# Side-chain swaps in an antibody Fv against ArsR

Target, the regulatory protein ArsR from Cytophagales: MRLKNISLNYGMRVFKALSEEARVRILHLLMQNEELCISDLEHILEFTQTKTSRHVTYLKNAGLIGSRKKDQWTFYYVLDEAHEILNQILKFIKKDQNLLRDQEVYEILHSNRELAINKIENNPYRK

Starting Fv: VH: QVQLVQSGAEVKKPGASVKVSCKASGYDFTDHRINWMRQAPGQGLEWMGWIDPDRGSTKYADKFQGRVTFTLDTSISTAYMELSRLRSDDTAVYYCARALGPTRGALDYWGQGTLVTVSS VL: DVVMTQSPLSLPVTLGQPASISCRSSQSLELLYDKDLLHWYLQKPGQSPQLLIYKASNRFSGVPDRFSGSGSGTDFTLKISRVEAEDVGVYYCMQNLYTPYTFGQGTKLEIK

Backbone model:
């Protein structure tokens, strides 16, 4: 991967976003699984709605994630610029047991068809 | 039914500009980027860039930077590609295509193509 | 730029026989999260390209199961288990991990 130069301002927003465990766990799931809504994040991470919404809003305002509506849900996804940085930075913690466990919970819920992502009609990533 | 319908063929002289339209239907226009490609006669495909209808941002391949402009009219679900200072080697079929998902994804649906011929 | 190299460039195949097309990238298409952003398209004569396989191995909706994709990193393969007359055209691989997005040169499949 060829890294682009980024501004000091943008770099600092990325570092501040990553300074909270909750936001790292959210970003890890979004990076692994394309897009998720807040209710899925709450379910996987066992966060309250308030905690999840606060951190998702922080990430959106920081310019790391975007959102779109599908049916009744708002889905969040990581923006291209943040992908480049997160692929480099998060490899140093990729074997963390909490991150691995979060992905395992996602996979169980997804296979059981319990997530909102399982229910949208036009999801191109459904099996 | 997802469909991308492009404007008709154009014949231009060197030095002119061309503006190709791409009208989308069958999906929420703001949910997918529009990519632009071209294919010179008898040659392969070349990516020109994308426009994001939700955020209004663009990315241009370096080769076209300064000559190509992508714009939108979201009220009619239409994307536009304008290429300026045309040369004979800009003769190609120009395609728009939708990205799978809200950012980068495979190009799942393509327009029918627009032949632009540049000749003196 | 990432160079995508296809082989063969010309592929005459007997109807009903298997076909295989190789695509090699000049650098790995595998990162921590973003893996195998490599897609296969078919451009039938006189038509625009159509998506066959996305992310190396996933068949797009409506694509027959005789088409399969495999590979990772730098080496990718498209296979057709039994070639039919409607499979004639030019096959392209494309990577969209790095900008500019780049296509292979194309493989022209013809029935003998």
């Amino acid at each position: 991967m060829r890294l682009k130069n980024i501004s000091l301002n943008y770099g600092m927003r990325v570092f501040k976003a990553l300074s909270e465990e909750a936001r790292v766990r959210i970003l890890h799931l979004l990076m692994q699984n394309e897009e998720l809504c807040i209710s899925d994040l709450e379910h996987i991470l066992e966060f309250t709605q308030t905690k999840t919404s606060r951190h998702v809003t922080y990430l959106k305002n920081a310019g790391l994630i975007g959102s779109r509506k599908k049916d009744q849900w708002t889905f969040y996804y990581v923006l291209d610029e943040a992908h480049e940085i997160l692929n480099q930075i998060l490899k140093f913690i990729k074997k963390d047991q909490n991150l691995l466990r979060d992905q395992e919970v996602y996979e169980i819920l997804h296979s059981n068809r319990e997530l909102a992502i399982n229910k949208i009609e036009n999801n191109p990533y459904r099996k | 039914q997802v469909q991308l319908v492009q404007s008709g063929a154009e014949v231009k002289k060197p030095g002119a500009s061309v503006k190709v339209s791409c009208k989308a239907s069958g999906y929420d226009f703001t949910d997918h980027r529009i990519n632009w490609m071209r294919q010179a006669p008898g040659q392969g495909l070349e990516w020109m860039g994308w426009i994001d209808p939700d955020r209004g941002s663009t990315k241009y391949a370096d080769k076209f930077q300064g000559r190509v402009t992508f714009t939108l009219d979201t009220s009619i679900s239409t994307a536009y590609m304008e290429l300026s200072r045309l040369r004979s080697d800009d003769t190609a079929v120009y395609y728009c295509a939708r990205a799978l998902g809200p950012t980068r994804g495979a190009l799942d649906y393509w327009g029918q193509g627009t032949l632009v011929t540049v000749s003196s | 730029d990432v160079v995508m190299t296809q082989s063969p460039l010309s592929l005459p195949v007997t109807l009903g026989q298997p076909a295989s097309i190789s695509c090699r990238s000049s650098q790995s298409l595998e990162l921590l999260y973003d893996k195998d952003l490599l897609h296969w398209y078919l451009q039938k004569p006189g038509q625009s390209p159509q998506l066959l396989i996305y992310k190396a191995s996933n068949r797009f909706s409506g694509v027959p199961d005789r088409f399969s994709g495999s590979g990772s990193g730098t080496d990718f393969t498209l296979k057709i288990s039994r070639v039919e007359a409607e499979d004639v055209g030019v096959y392209y691989c494309m990577q969209n991990l790095y900008t500019p997005y780049t296509f292979g040169q194309g493989t022209k499949l013809e029935i003998k």

At the starting site, the heavy-chain loops met target strand residues R68 and Y77 and nearby L79 and D80. Light-chain CDR-L1 lay against the target helices bearing H28 and N87. Numbering is sequential along each chain. All structures and binding effects described here were predicted computationally, not measured in a laboratory.

Mutant 1. Light-chain Q27Y+L32V changed a glutamine without stable contacts and a leucine touching target N87, L90, K91 and K94. The prediction put it about level with the start, which remained the incumbent. Valine retained only K91 and K94, suggesting that this pose tolerated a smaller hydrophobic group.

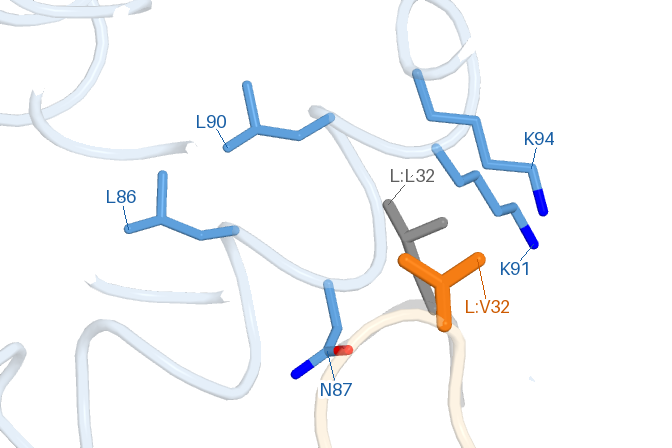
Light-chain L32V is shown with the old side chain gray, the new one orange, and target residues including L90, K91 and K94 blue. Each close-up shows one of several predicted models, with close polar atoms joined by dashes; the text follows the consensus of the predictions, so the two can differ.

Mutant 2. Heavy-chain R104E + light-chain Y98R replaced an arginine grazing target D80 and H83 and a tyrosine hydrogen-bonded to the target M1 backbone. It came out far behind in the prediction. No reliable pose emerged, although repulsion between glutamate and D80 was plausible.

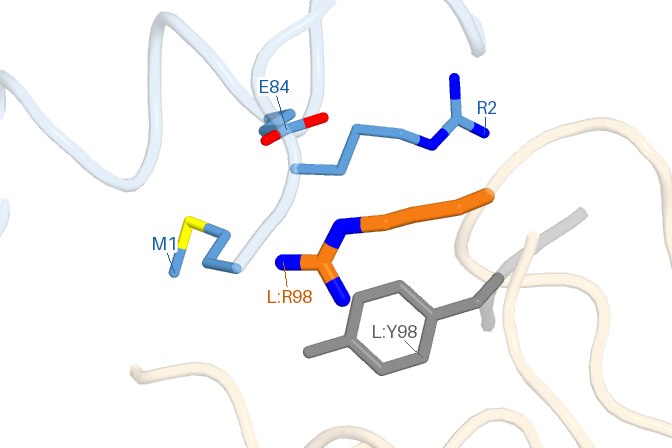
Light-chain Y98R is shown with target M1, R2 and E84.

Mutant 3. Heavy-chain D31V + light-chain D34T removed two aspartates, the first contacting target R68, the second hydrogen-bonded to target H83 and N87. The prediction left it far behind. Its placement was uncertain, and losing either carboxylate may have cost polar interactions.

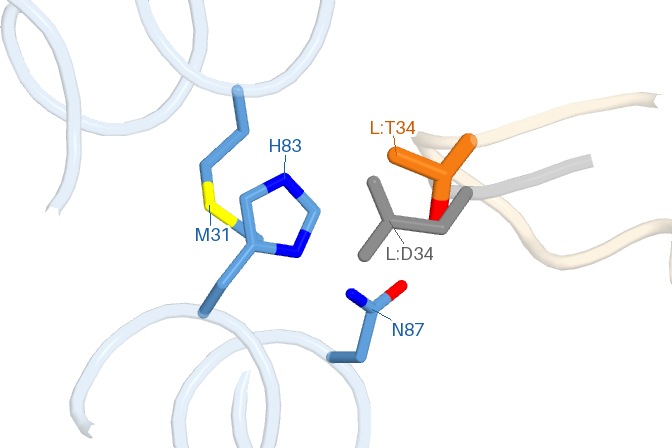
Light-chain D34T is shown with target M31, H83 and N87.

Mutant 4. Heavy-chain R33S+R55T shortened arginines that respectively formed a salt bridge with target D80 and rested on target L79. It fell behind in the prediction. Serine made no stable contact and threonine only brushed L79, losses that a new bridge from heavy-chain R104 to D80 apparently did not offset.

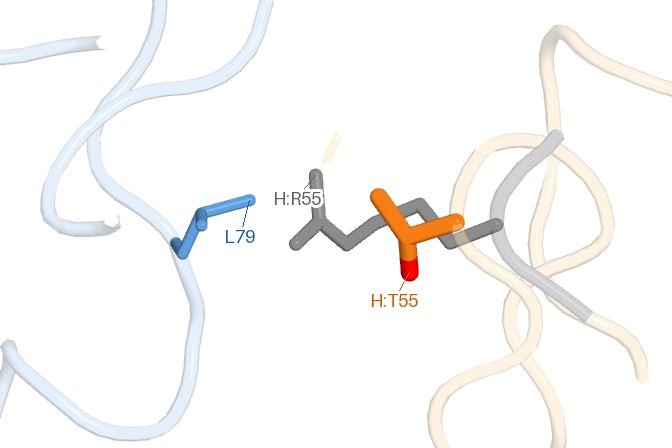
Heavy-chain R55T is shown with target L79.

Mutant 5. Heavy-chain H32R+T103Y altered a histidine grazing target R68 and a threonine against target Y77. This pair trailed far behind in the prediction. No dependable pose formed; charge repulsion near R68 or crowding at Y77 may have contributed.

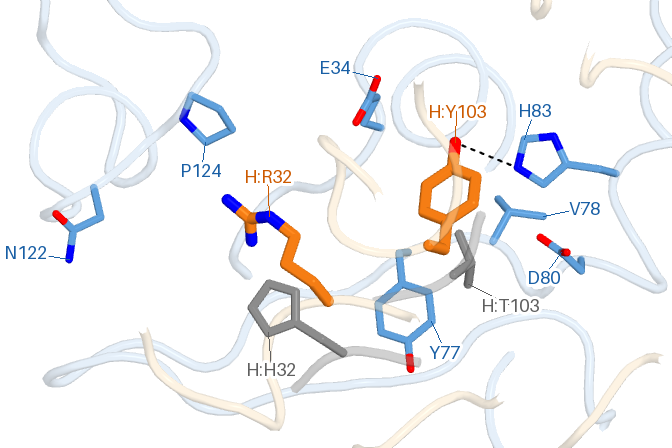
Heavy-chain H32R+T103Y is shown with target residues including Y77, V78 and D80.

Mutant 6. Heavy-chain G101Q + light-chain L31N replaced a glycine lightly touching target R68 and a leucine against target M1 and N87. It was predicted to finish far behind. The model could not place it reliably, perhaps because CDR-H3 needed glycine's flexibility or CDR-L1 needed leucine's nonpolar surface.

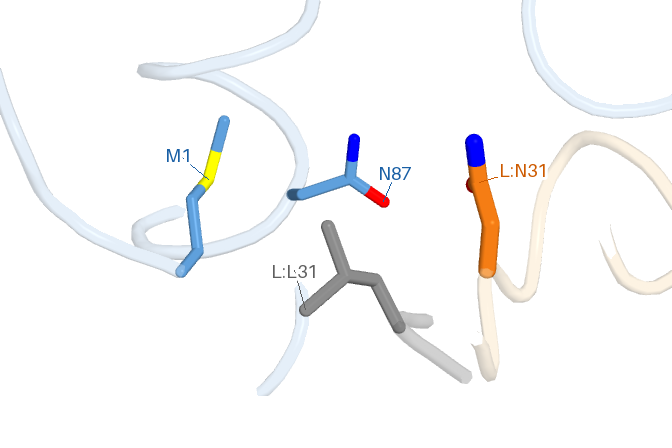
Light-chain L31N is overlaid on the earlier design's pose, beside target M1 and N87.

Mutant 7. Heavy-chain W50N+D54Q changed two marginal CDR-H2 contacts, tryptophan with target D80 and aspartate with target S67 and Y77. It came out ahead in the prediction and became the incumbent. In a shifted pose, glutamine hydrogen-bonded to Y77 and the S67 backbone, asparagine had no stable partner, and heavy-chain K59 gained a salt bridge to D80. Glutamine's longer reach, removal of the bulky indole, or both could have helped.

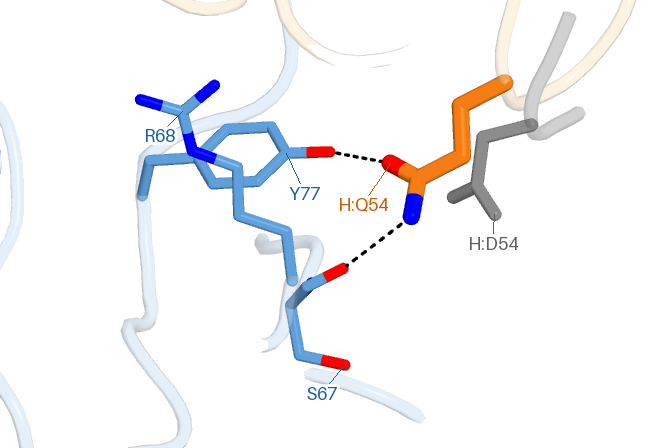
Heavy-chain D54Q is shown with target S67, R68 and Y77.

Mutant 8. Heavy-chain D28T+T103V replaced an aspartate without lasting contacts and a threonine now against target Y77, L79 and D80. The prediction placed it ahead, and both swaps were carried forward. The new threonine made no stable contact, valine retained Y77 and D80, and light-chain L31 and L32 gained contacts with target Q32. Exchanging a hydroxyl for a methyl may have suited the Y77 ring, though neither swap was tested alone.

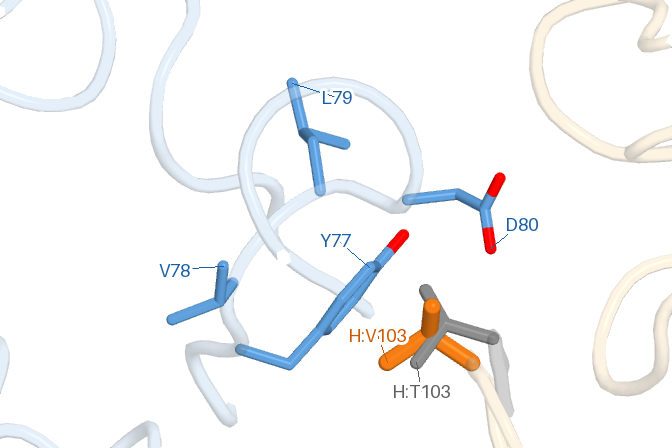
Heavy-chain T103V is shown with target Y77, V78, L79 and D80.

Mutant 9. Heavy-chain N50W+P102V restored tryptophan at an unengaged position and replaced a proline against target E35, R68 and Y77. It dropped far behind in the prediction. The pose moved, tryptophan merely grazed target D80, valine kept only R68, and heavy-chain R104 lost a salt bridge to target E84. Added bulk or a less rigid CDR-H3 may have been responsible.

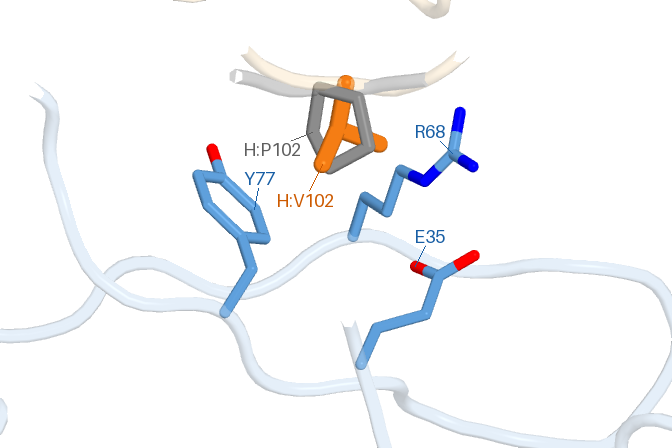
Heavy-chain P102V is shown with target E35, R68 and Y77.

Mutant 10. Heavy-chain R55N+V103T exchanged the arginine on target L79 and the valine on target Y77 and D80. In the prediction it ended far behind. Asparagine lost L79, threonine kept only Y77, and light-chain L31 and L32 gave up contacts with target Q32. This mirrored mutant 8, suggesting that valine helped seat CDR-L1, although the arginine's loss could also have mattered.

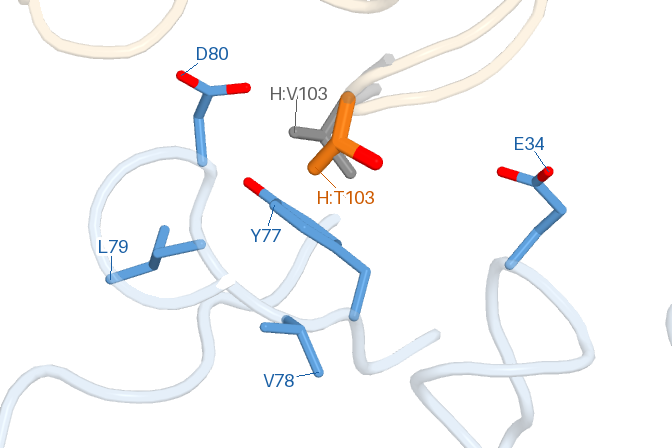
Heavy-chain V103T is shown with target residues including Y77, L79 and D80.

Mutant 11. Heavy-chain N50W+R55N replaced the unengaged asparagine and the arginine on target L79. The combination came out far behind in the prediction. It had no trustworthy pose, but agreed with mutants 4 and 10 in suggesting that L79 suited arginine's long aliphatic stem.

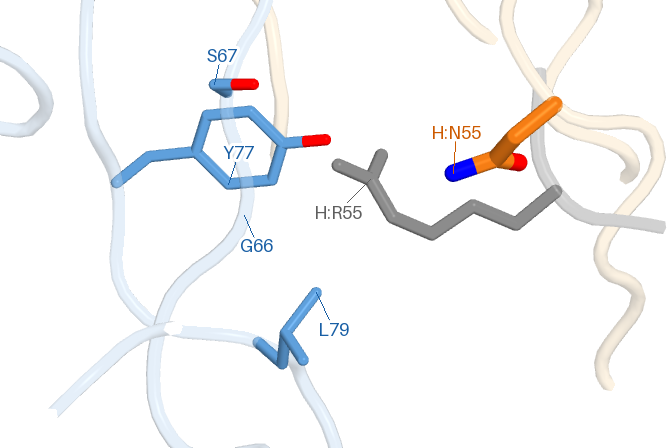
Heavy-chain R55N is shown with target G66, S67, Y77 and L79.

Mutant 12. Heavy-chain N50W + light-chain T99S changed the same asparagine and a threonine hydrogen-bonded to target K4 and E84. The prediction put it far behind. No pose was reliable. Because serine keeps a hydroxyl, and all three tryptophan restorations fared poorly, the indole was the likelier cause, though never isolated.

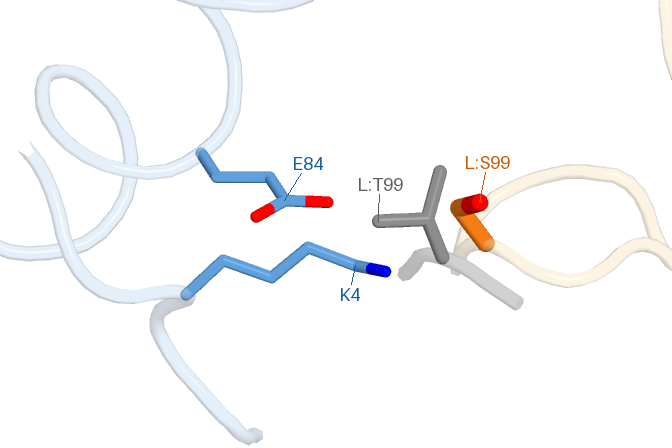
Light-chain T99S is shown with target K4 and E84.

Mutant 13. Light-chain L31S+Y33W altered a leucine touching target M31, Q32 and N87, and a tyrosine hydrogen-bonded to target H28 amid Q32, K94, L100 and Q103. It landed far behind in the prediction. Its contacts could not be assigned; serine may have been too small and polar, or tryptophan too large.

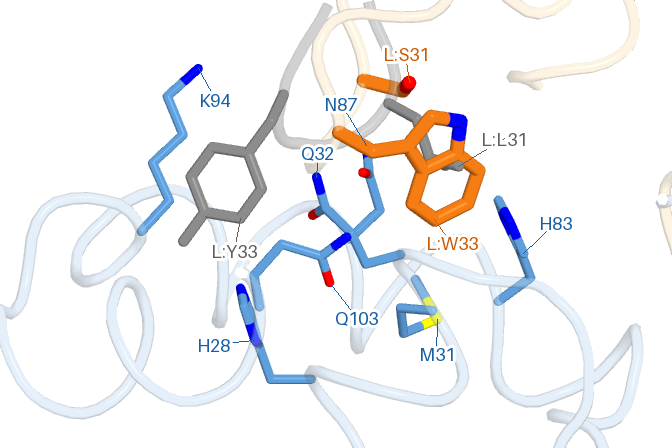
Light-chain L31S+Y33W is shown with target residues including H28, M31, Q32 and N87.

Mutant 14. Heavy-chain R33S+R104V removed one arginine resting on target D80 and another salt-bridged to target D80 and E84. The incumbent stayed far ahead in the prediction. The mutant lacked a credible pose, plausibly because it offered less positive charge to this acidic patch.

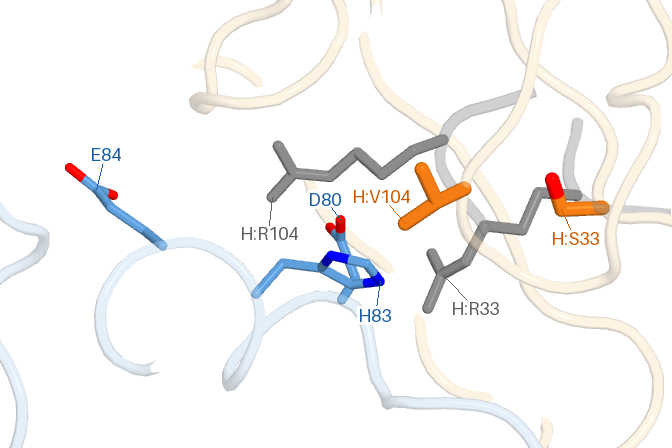
Heavy-chain R33S+R104V is shown with target D80, H83 and E84.

Mutant 15. Heavy-chain R104M + light-chain Y33E replaced the arginine bridging target D80 and E84 and the tyrosine against target H28 and L100. It too finished far behind in the prediction. The pose was unresolved, but methionine's lack of charge and glutamate's lack of a ring were both possible causes.

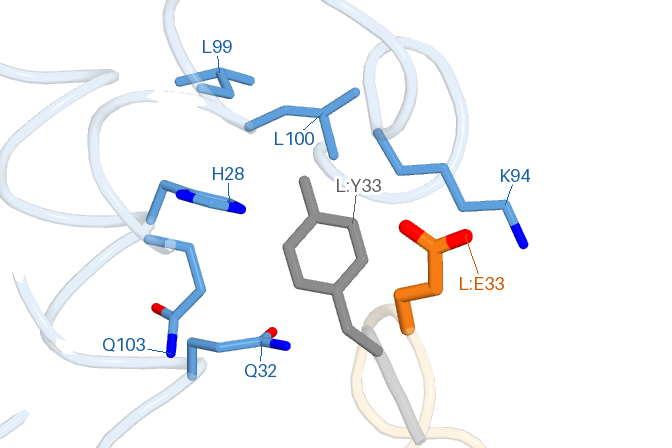
Light-chain Y33E is shown with target residues including H28, K94 and L100.

Mutant 16. Light-chain L32A+Y33L trimmed a leucine lying on target M31, Q32, L90 and K91, and the tyrosine bonded to target H28. The prediction ranked it far behind. Alanine only skimmed target N87, L90 and K94. The new leucine still touched H28 and Q32 but lost the H28 hydrogen bond and target K94, L100 and Q103, suggesting an underfilled site.

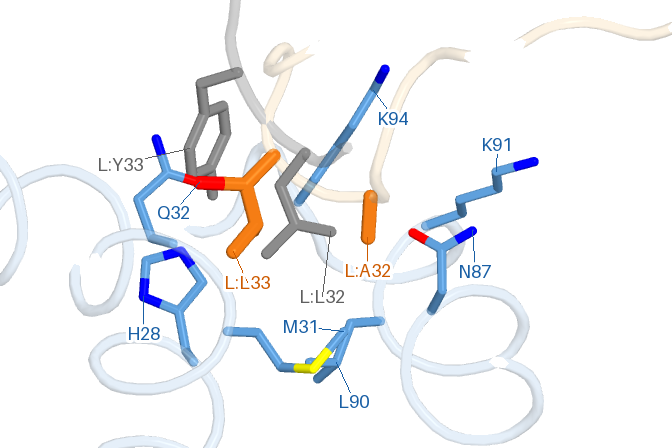
Light-chain L32A+Y33L is shown with target residues including H28, Q32, L90 and K94.

The best design was mutant 8, carrying heavy-chain D28T+W50N+D54Q+T103V. It came out far ahead of the start in the prediction, with a confidently modelled interface.

Final Fv: VH: QVQLVQSGAEVKKPGASVKVSCKASGYTFTDHRINWMRQAPGQGLEWMGNIDPQRGSTKYADKFQGRVTFTLDTSISTAYMELSRLRSDDTAVYYCARALGPVRGALDYWGQGTLVTVSS VL: DVVMTQSPLSLPVTLGQPASISCRSSQSLELLYDKDLLHWYLQKPGQSPQLLIYKASNRFSGVPDRFSGSGSGTDFTLKISRVEAEDVGVYYCMQNLYTPYTFGQGTKLEIK

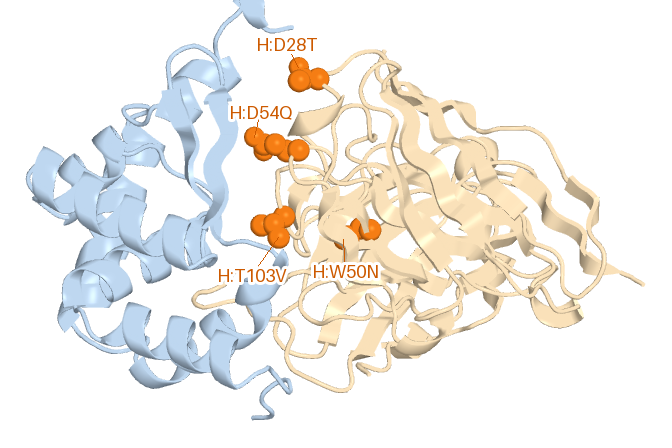
The final complex is shown with the target pale blue, the binder pale orange, and side chains differing from the start as orange spheres.

The predictions favored a binder engaging three target patches, although paired swaps left individual contributions inferred. Along the strands, they favored polar heavy-chain Q54 reaching the target S67 backbone, compact nonpolar heavy-chain P102 and V103 on target Y77, and long heavy-chain R55 over target L79. At acidic target D80 and E84, they favored positive charge, notably heavy-chain R104. Against the helices, they favored leucines at light-chain 31 and 32, with light-chain Y33 supplying a ring and a hydrogen bond to target H28. They disfavored bulky aromatics at heavy-chain 50 and 103, shorter residues at heavy-chain 55, neutral or acidic residues at heavy-chain 104, and every tested replacement of light-chain Y33.